The target was a lactococcin 972 family bacteriocin from Streptomyces.

Target sequence: MGCGGDQDGRFDLYAAGLHGASGGNWCYGYNLTTDGKYCYSNYYHSTKDHHSTVKIAGGSNTGYAFAGQTSYANRTAGAAYTCETFYSLDE

Starting binder: QEQRHRQEQDIMYLKDKNGDIYEIENPFDSDDDDDEDVTLTDITYEGDTVTLTFEDDNGEIYEYVNDGRRIEQ

Modelled complex:
């Protein structure tokens, strides 16, 4: 299943990672479209509360979730900025 | 509290409308971060060549030509 950004009906130019992380699943990357670079970091953990964060173009966004839910963090900026992605457990 | 960090990858992927996936070098993977806004304006395919067209906020056009390698399976 896609680790995925928010887009429709366009060519998907992207980078993505999906792997187990600290007992959960971490899905991160970006999609590059004519609307900009959509930087995302999504993290799921079945038994621990958690959050995930993106940093791009000097700004950041953090999403939080309880155990059993996925946290979502995303931020869109220009194509030349570097997308940095993070997750953390909130035990 | 544990926190992990992931930098932007050197390789991008392009999924066309047919669902075919191509591996493409990231044109912005250098140490030189630009502060300029750069907009992707077009993606063009000719054979195995993928051309990405960008425009900066001065209206200057940049083309990045890739030998996209199709990823099977």
């Amino acid at each position: 299943m896609g680790c995925g950004g928010d887009q429709d009906g366009r060519f998907d130019l992207y980078a993505a990672g999906l792997h187990g992380a600290s007992g959960g699943n971490w899905c991160y990357g970006y999609n590059l479209t004519t609307d900009g670079k959509y930087c995302y970091s999504n993290y799921y953990h079945s038994t621990k509360d958690h959050h995930s964060t993106v940093k791009i173009a000097g700004g950041s966004n953090t999403g939080y979730a309880f155990a059993g839910q996925t946290s979502y963090a995303n931020r869109t900026a220009g194509a030349a900025y570097t997308c940095e992605t993070f997750y953390s457990l909130d035990e | 509290q544990e926190q992990r960090h992931r930098q932007e990858q050197d390789i991008m992927y392009l999924k066309d409308k047919n669902g075919d996936i191509y591996e493409i070098e990231n044109p912005f993977d250098s140490d030189d971060d630009d502060d300029e806004d750069v907009t992707l304006t077009d993606i063009t395919y000719e054979g195995d060549t993928v051309t990405l067209t960008f425009e900066d906020d001065n209206g200057e056009i940049y083309e990045y030509v890739n030998d996209g390698r199709r990823i099977e399976q």

The structures and binding effects here all came from a model, so experiments might tell a different story.

The Q3H, I43V and Y62R mutations together enhanced predicted affinity for the target. In the binder's first strand, Gln3 had only brushed target residues Phe86 to Ser88, whereas histidine lay against Tyr87 and paired with its backbone. Val43, in the fourth strand, settled onto the target's Phe11, while position 62 stayed out of contact. Better strand pairing and hydrophobic packing could each have helped, and this mutant became the parent.

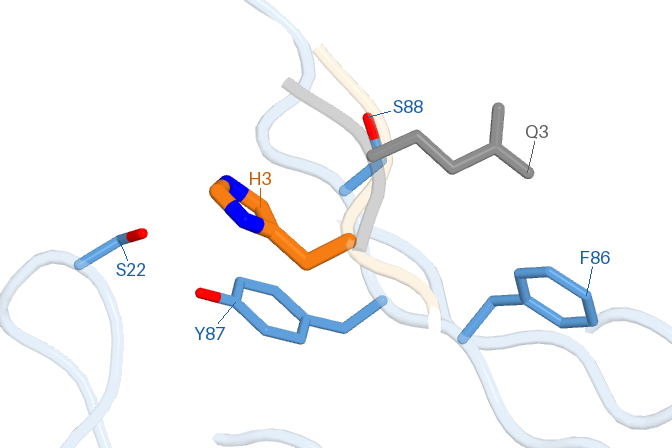
Q3H beside target Phe86, Tyr87 and Ser88, with the old side chain gray, the new one orange and target residues blue. In every panel, a dashed line is a polar contact in that particular model; the description keeps to bonds found in a majority of the models.

In silico, R6P, D10S and N26D left affinity about where it was. Proline gave up Arg6's packing on the target's Thr82 and its salt bridge to Glu84. Asp26, in a loop, gained a hydrogen bond to target Tyr30 and a salt bridge to Lys37, and position 10 had no lasting contact either way. Gain and loss may have cancelled, and the parent stayed.

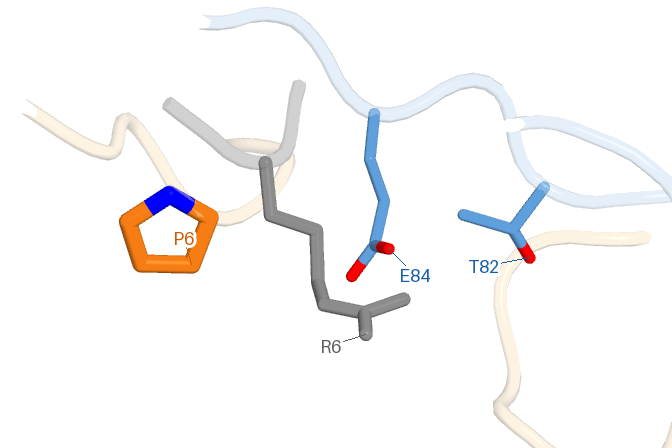
R6P with target Thr82 and Glu84.

A mutant with K15R and N18D was set against the parent, and its predicted binding was indistinguishable. In the binder's second strand, arginine kept the backbone pairing with target Asp12, adding a salt bridge to it and a hydrogen bond to Gln7. Position 18 remained off the interface, and the binder's Asp34 lost a hydrogen bond to target Thr82. The new polar contacts brought no net benefit, and neither mutation was kept.

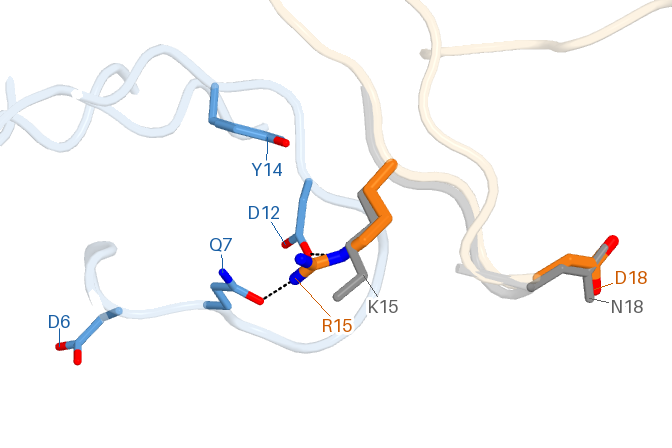
K15R and N18D with target Asp6, Gln7, Asp12 and Tyr14.

With Q1L, D37W and F54I in place, predicted binding fell sharply. In the parent, the binder's Gln1 had hydrogen-bonded through its backbone to target Ser88, Asp37 had grazed Gly78 and Tyr81, and Phe54 had rested on Ala79. The model could not place this mutant reliably, so there were no new contacts to tell us which mutation hurt.

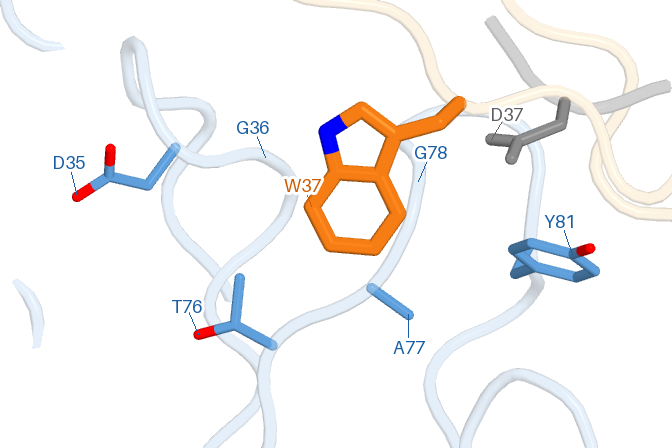
D37W near target Gly78 and Tyr81.

Y13K, N26V and Y45M rendered the binder no more or less sticky in the model, and were left behind. Lys13 paired with and packed against target Tyr14 just as tyrosine had, suggesting that an aromatic ring was optional there. Val26 lost a faint contact with target Tyr30, and Met45 traded a hydrogen bond to the backbone of Arg10 for packing on Phe11.

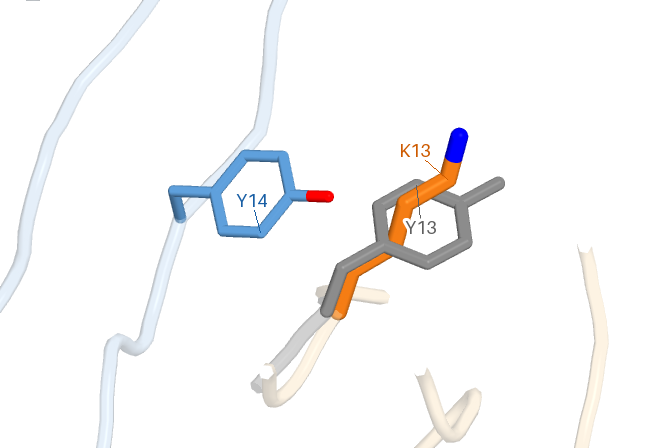
Y13K against target Tyr14.

With K15R, Y45L and E46D, the binder was predicted to grip the target better. Arg15 again formed a salt bridge to target Asp12, but this time it also lay against Tyr14 and hydrogen-bonded to it. Arginine's flat, charged tip is well suited to an acid beside an aromatic ring. Leu45 gave up the hydrogen bond to target Arg10, and position 46 made no lasting contact. Since K15R had been neutral in other company, it could not take sole credit. All three mutations passed into the new parent.

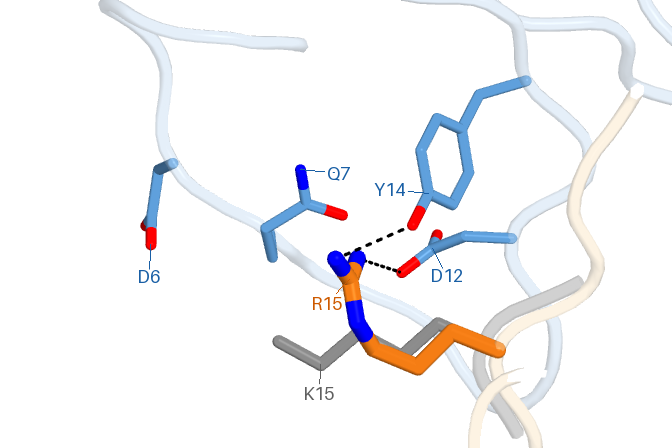
K15R with target Asp12 and Tyr14.

The Y13V, D16V and D35V mutations reduced predicted affinity. Val13 preserved both contacts with target Tyr14, Val16 packed against Phe11, and Val35 exchanged a backbone hydrogen bond to Tyr81 for packing on Ala80 and Tyr81. Removing two acids might have mattered, but the contacts offered no clear explanation.

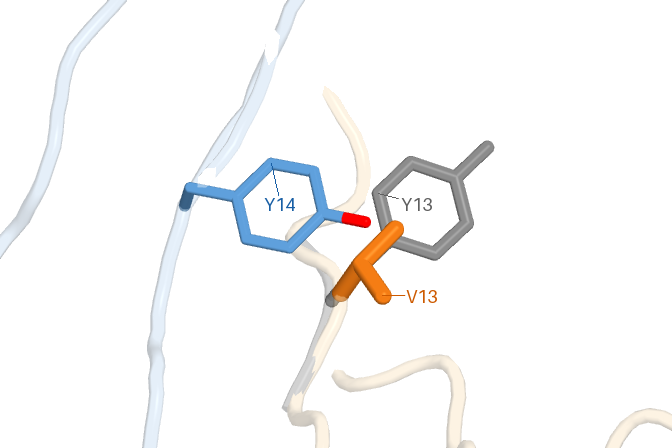
Y13V against target Tyr14.

Q7E, R15G and F54M lowered computed affinity. Glu7, in a loop, kept its backbone pairing with target Cys83 and gained a salt bridge to Lys37. Gly15, however, retained only the backbone link to target Asp12, losing the salt bridge and both contacts with Tyr14. Met54 no longer reached the target's Leu32 or Ala79. The losses apparently outweighed the gain, perhaps helped by glycine's poor fit to a strand.

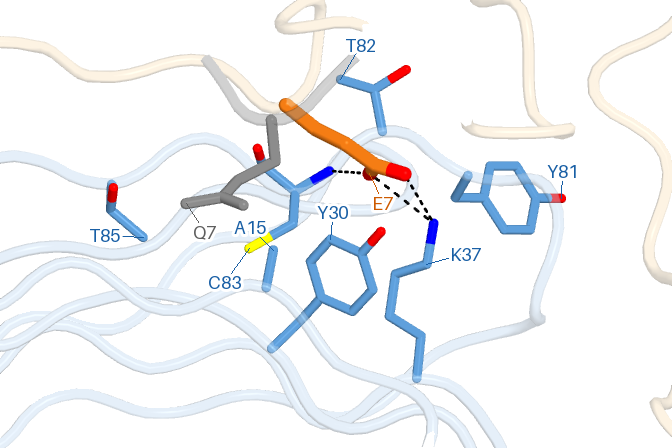
Q7E among target Tyr30, Lys37, Thr82 and Cys83.

Compared with the parent, the R4T, L14E and F54N mutant showed far inferior predicted binding. No dependable complex emerged, so we could reason only from what had been removed. The binder's Arg4 had engaged target Glu84 and Phe86, Leu14 had sat on Phe11 and Leu13, and Phe54 had covered Leu32 and Ala79. Putting a charge and an amide against those hydrophobic surfaces was plausibly costly.

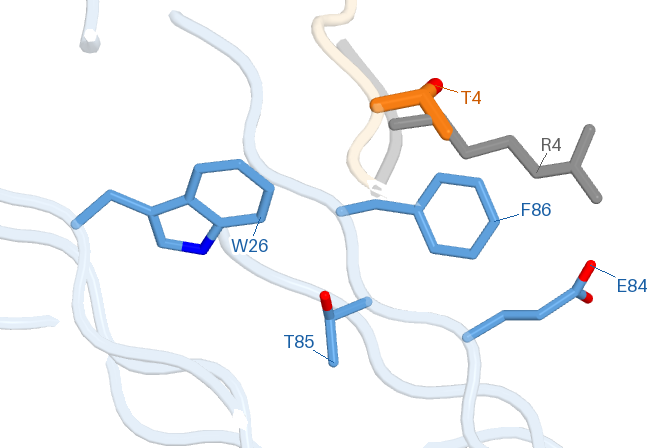
R4T near target Glu84 and Phe86.

With E2S and D35N, modelled binding stayed level. Ser2 swapped packing on target Phe86 for a hydrogen bond to Ser88, while Asn35 lost the backbone hydrogen bond to Tyr81 and only skimmed that residue. Both loop positions seemed tolerant of these polar replacements, and the parent was unchanged.

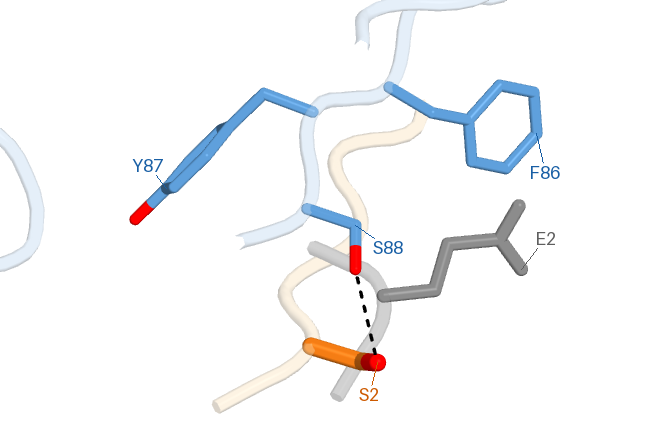
E2S beside target Phe86, Tyr87 and Ser88.

R15K, D34M and L40G made the binder much less sticky in the prediction, and left its placement uncertain. Lys15 had served in earlier parents, and Asp34 had made only glancing contacts with target Ala80 and Tyr81. That cast suspicion on L40G, which removed a fourth-strand side chain spanning the target's Leu13, Leu32 and Thr33, although no mutant tested it alone.

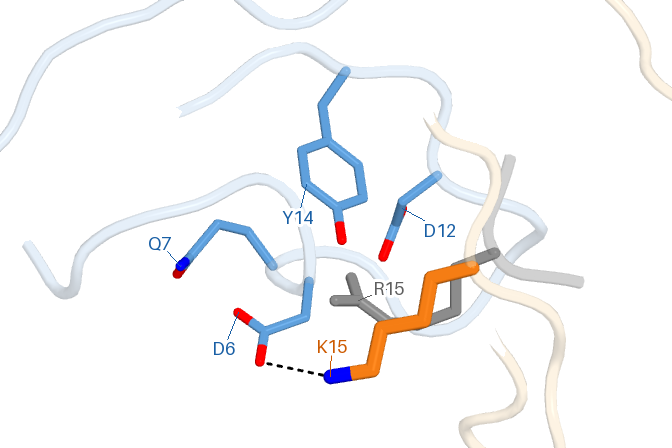
R15K with target Asp12 and Tyr14.

With D16L and T41L, the binder held the target better in the model and became the parent. Yet Leu16 only grazed target Arg10 and Phe11, and Leu41 only grazed Thr34, just as their predecessors had. Some packing on target Leu13 and Leu32 even disappeared elsewhere. Leucine may have suited these binder strands better, but the contacts did not account for the gain.

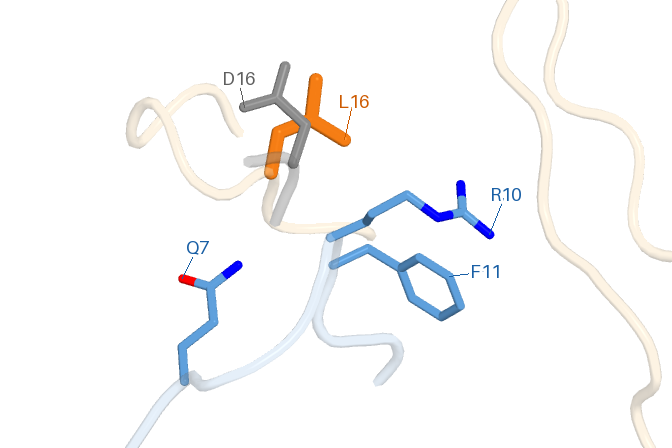
D16L near target Arg10 and Phe11.

The R4Q, S30A and D37E mutations were neutral for predicted affinity and were not kept. Gln4 still packed against target Phe86 but lost the salt bridge to Glu84. Glu37 gained packing and a hydrogen bond with target Tyr81, and Ala30 just reached Thr82. The salt bridge therefore looked dispensable, or at least replaceable.

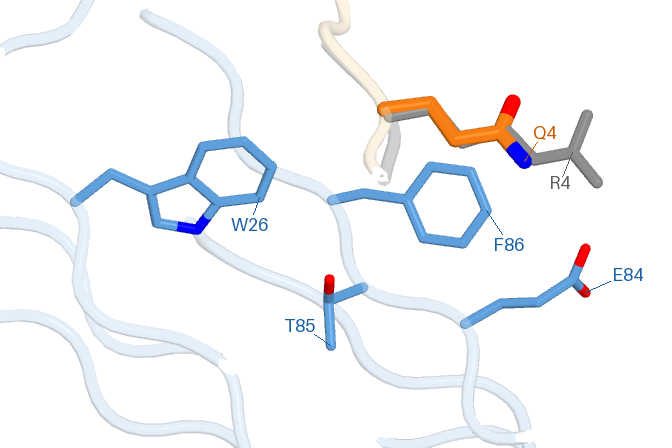
R4Q near target Glu84 and Phe86.

In silico, H3M, R15M and F28W lowered affinity greatly. Met3 maintained histidine's contacts with target Tyr87, but Met15 could not form the salt bridge to Asp12. Trp28, in a loop, touched target Ala80 but no longer Ala79. Salt bridges from the binder's Arg6 to target Glu84 and from its Asp42 to target Arg10 also vanished, so the penalty may have been spread across the interface.

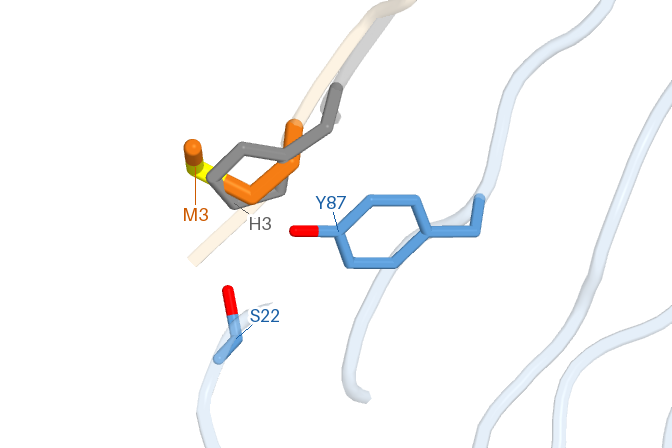
H3M with target Ser22 and Tyr87.

Set against the parent, the R6T, L16E and I21A mutant was inferior in predicted binding. Thr6 lost arginine's packing and salt bridge with target Glu84, Glu16 lay against Phe11, and Ala21 lost a faint contact with Tyr14. Because Arg6 had been replaced before without a net cost, its loss was not a sufficient explanation. An acid beside the target's aromatic ring may have contributed.

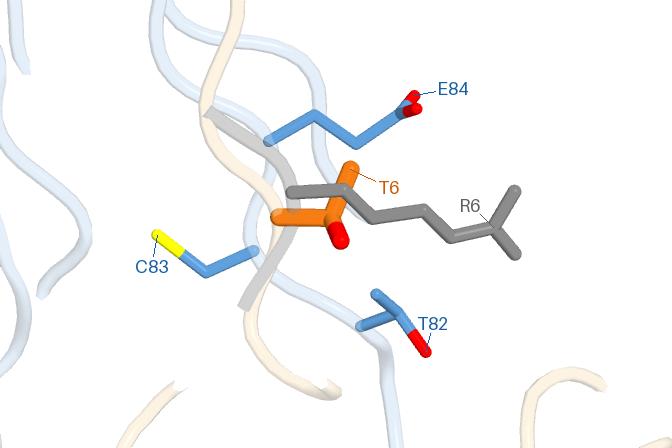
R6T beside target Thr82, Cys83 and Glu84.

With F28W, D34E and F54M in place, predicted binding rose. Trp28 kept phenylalanine's contacts with target Ala79 and Ala80 and extended to Leu32. Met54 lost touch with target Ala79, and Glu34 gave up a hydrogen bond to Thr82. F28W and F54M had each appeared in a weaker mutant, so context evidently mattered. Perhaps flexible methionine made room for the larger ring, though that was not tested separately. This mutant became the parent.

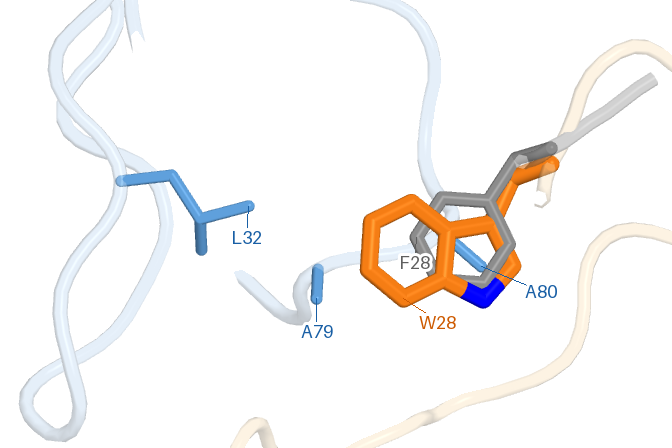
F28W with target Leu32, Ala79 and Ala80.

E2R, R4E and Y13K left the binder far less sticky in the model. Lys13 again preserved the contacts with target Tyr14, but the binder's first strand slid along the target. Arg2 now paired with target Leu89, and Glu4 took over Tyr87 from the binder's His3. Reversing the charge at position 4 removed a salt bridge to target Glu84 and may have added repulsion, which would fit the milder outcome with uncharged glutamine.

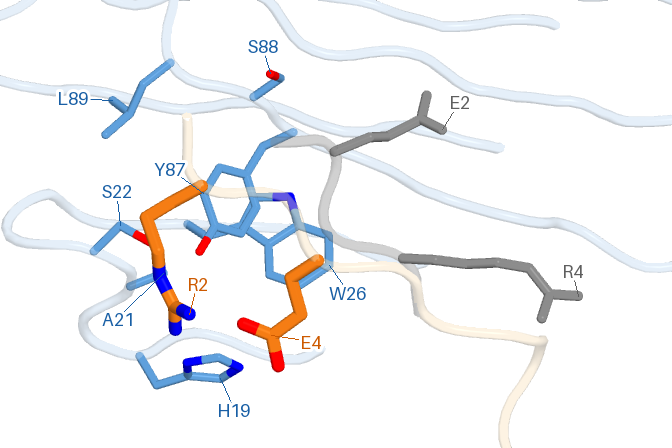
R4E and E2R near target Trp26, Tyr87, Ser88 and Leu89.

The best design overall was thus the parent formed by F28W, D34E and F54M, which also carried Q3H, I43V, Y62R, K15R, Y45L, E46D, D16L and T41L. It was predicted to bind far better than the starting binder, with a confidently modelled interface.

Final binder: QEHRHRQEQDIMYLRLKNGDIYEIENPWDSDDDEDEDVTLLDVTLDGDTVTLTMEDDNGEIREYVNDGRRIEQ

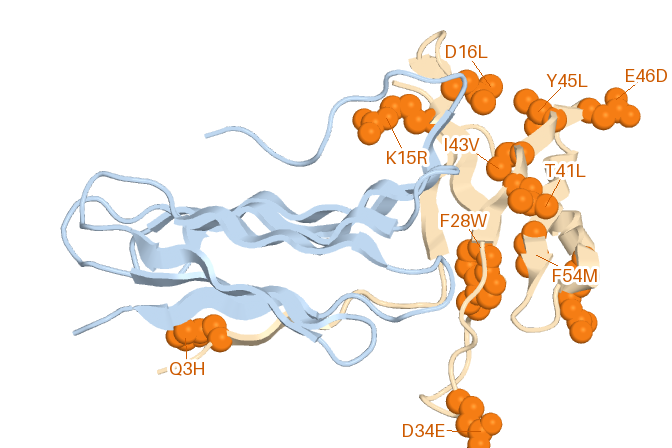
The whole final complex, with the target pale blue, the binder pale orange and side chains that differ from the start as orange spheres.

So what did this target want? The predictions favored a binder that paired backbones with it along two stretches: binder residues 3 to 7 against target Cys83 to Tyr87, and binder residues 13 to 17 against target Arg10 to Tyr14. Between them lay hydrophobic surface. The binder's Leu14, Leu40, Val43 and Leu52 covered target Phe11, Leu13 and Leu32, while a large aromatic at position 28 and Val38 met the Ala79 and Ala80 loop.

Around that packing, the predictions favored complementary charges: the binder's Arg15 at target Asp12 and Tyr14, its Arg4 at target Glu84, and its Asp42 at target Arg10. Position 13 kept its contacts with varied side chains. They argued against an acid at binder position 4, losing the positive charge at 15, a charge at 14 or glycine at 40, bearing in mind that each of these had been tried only alongside other mutations.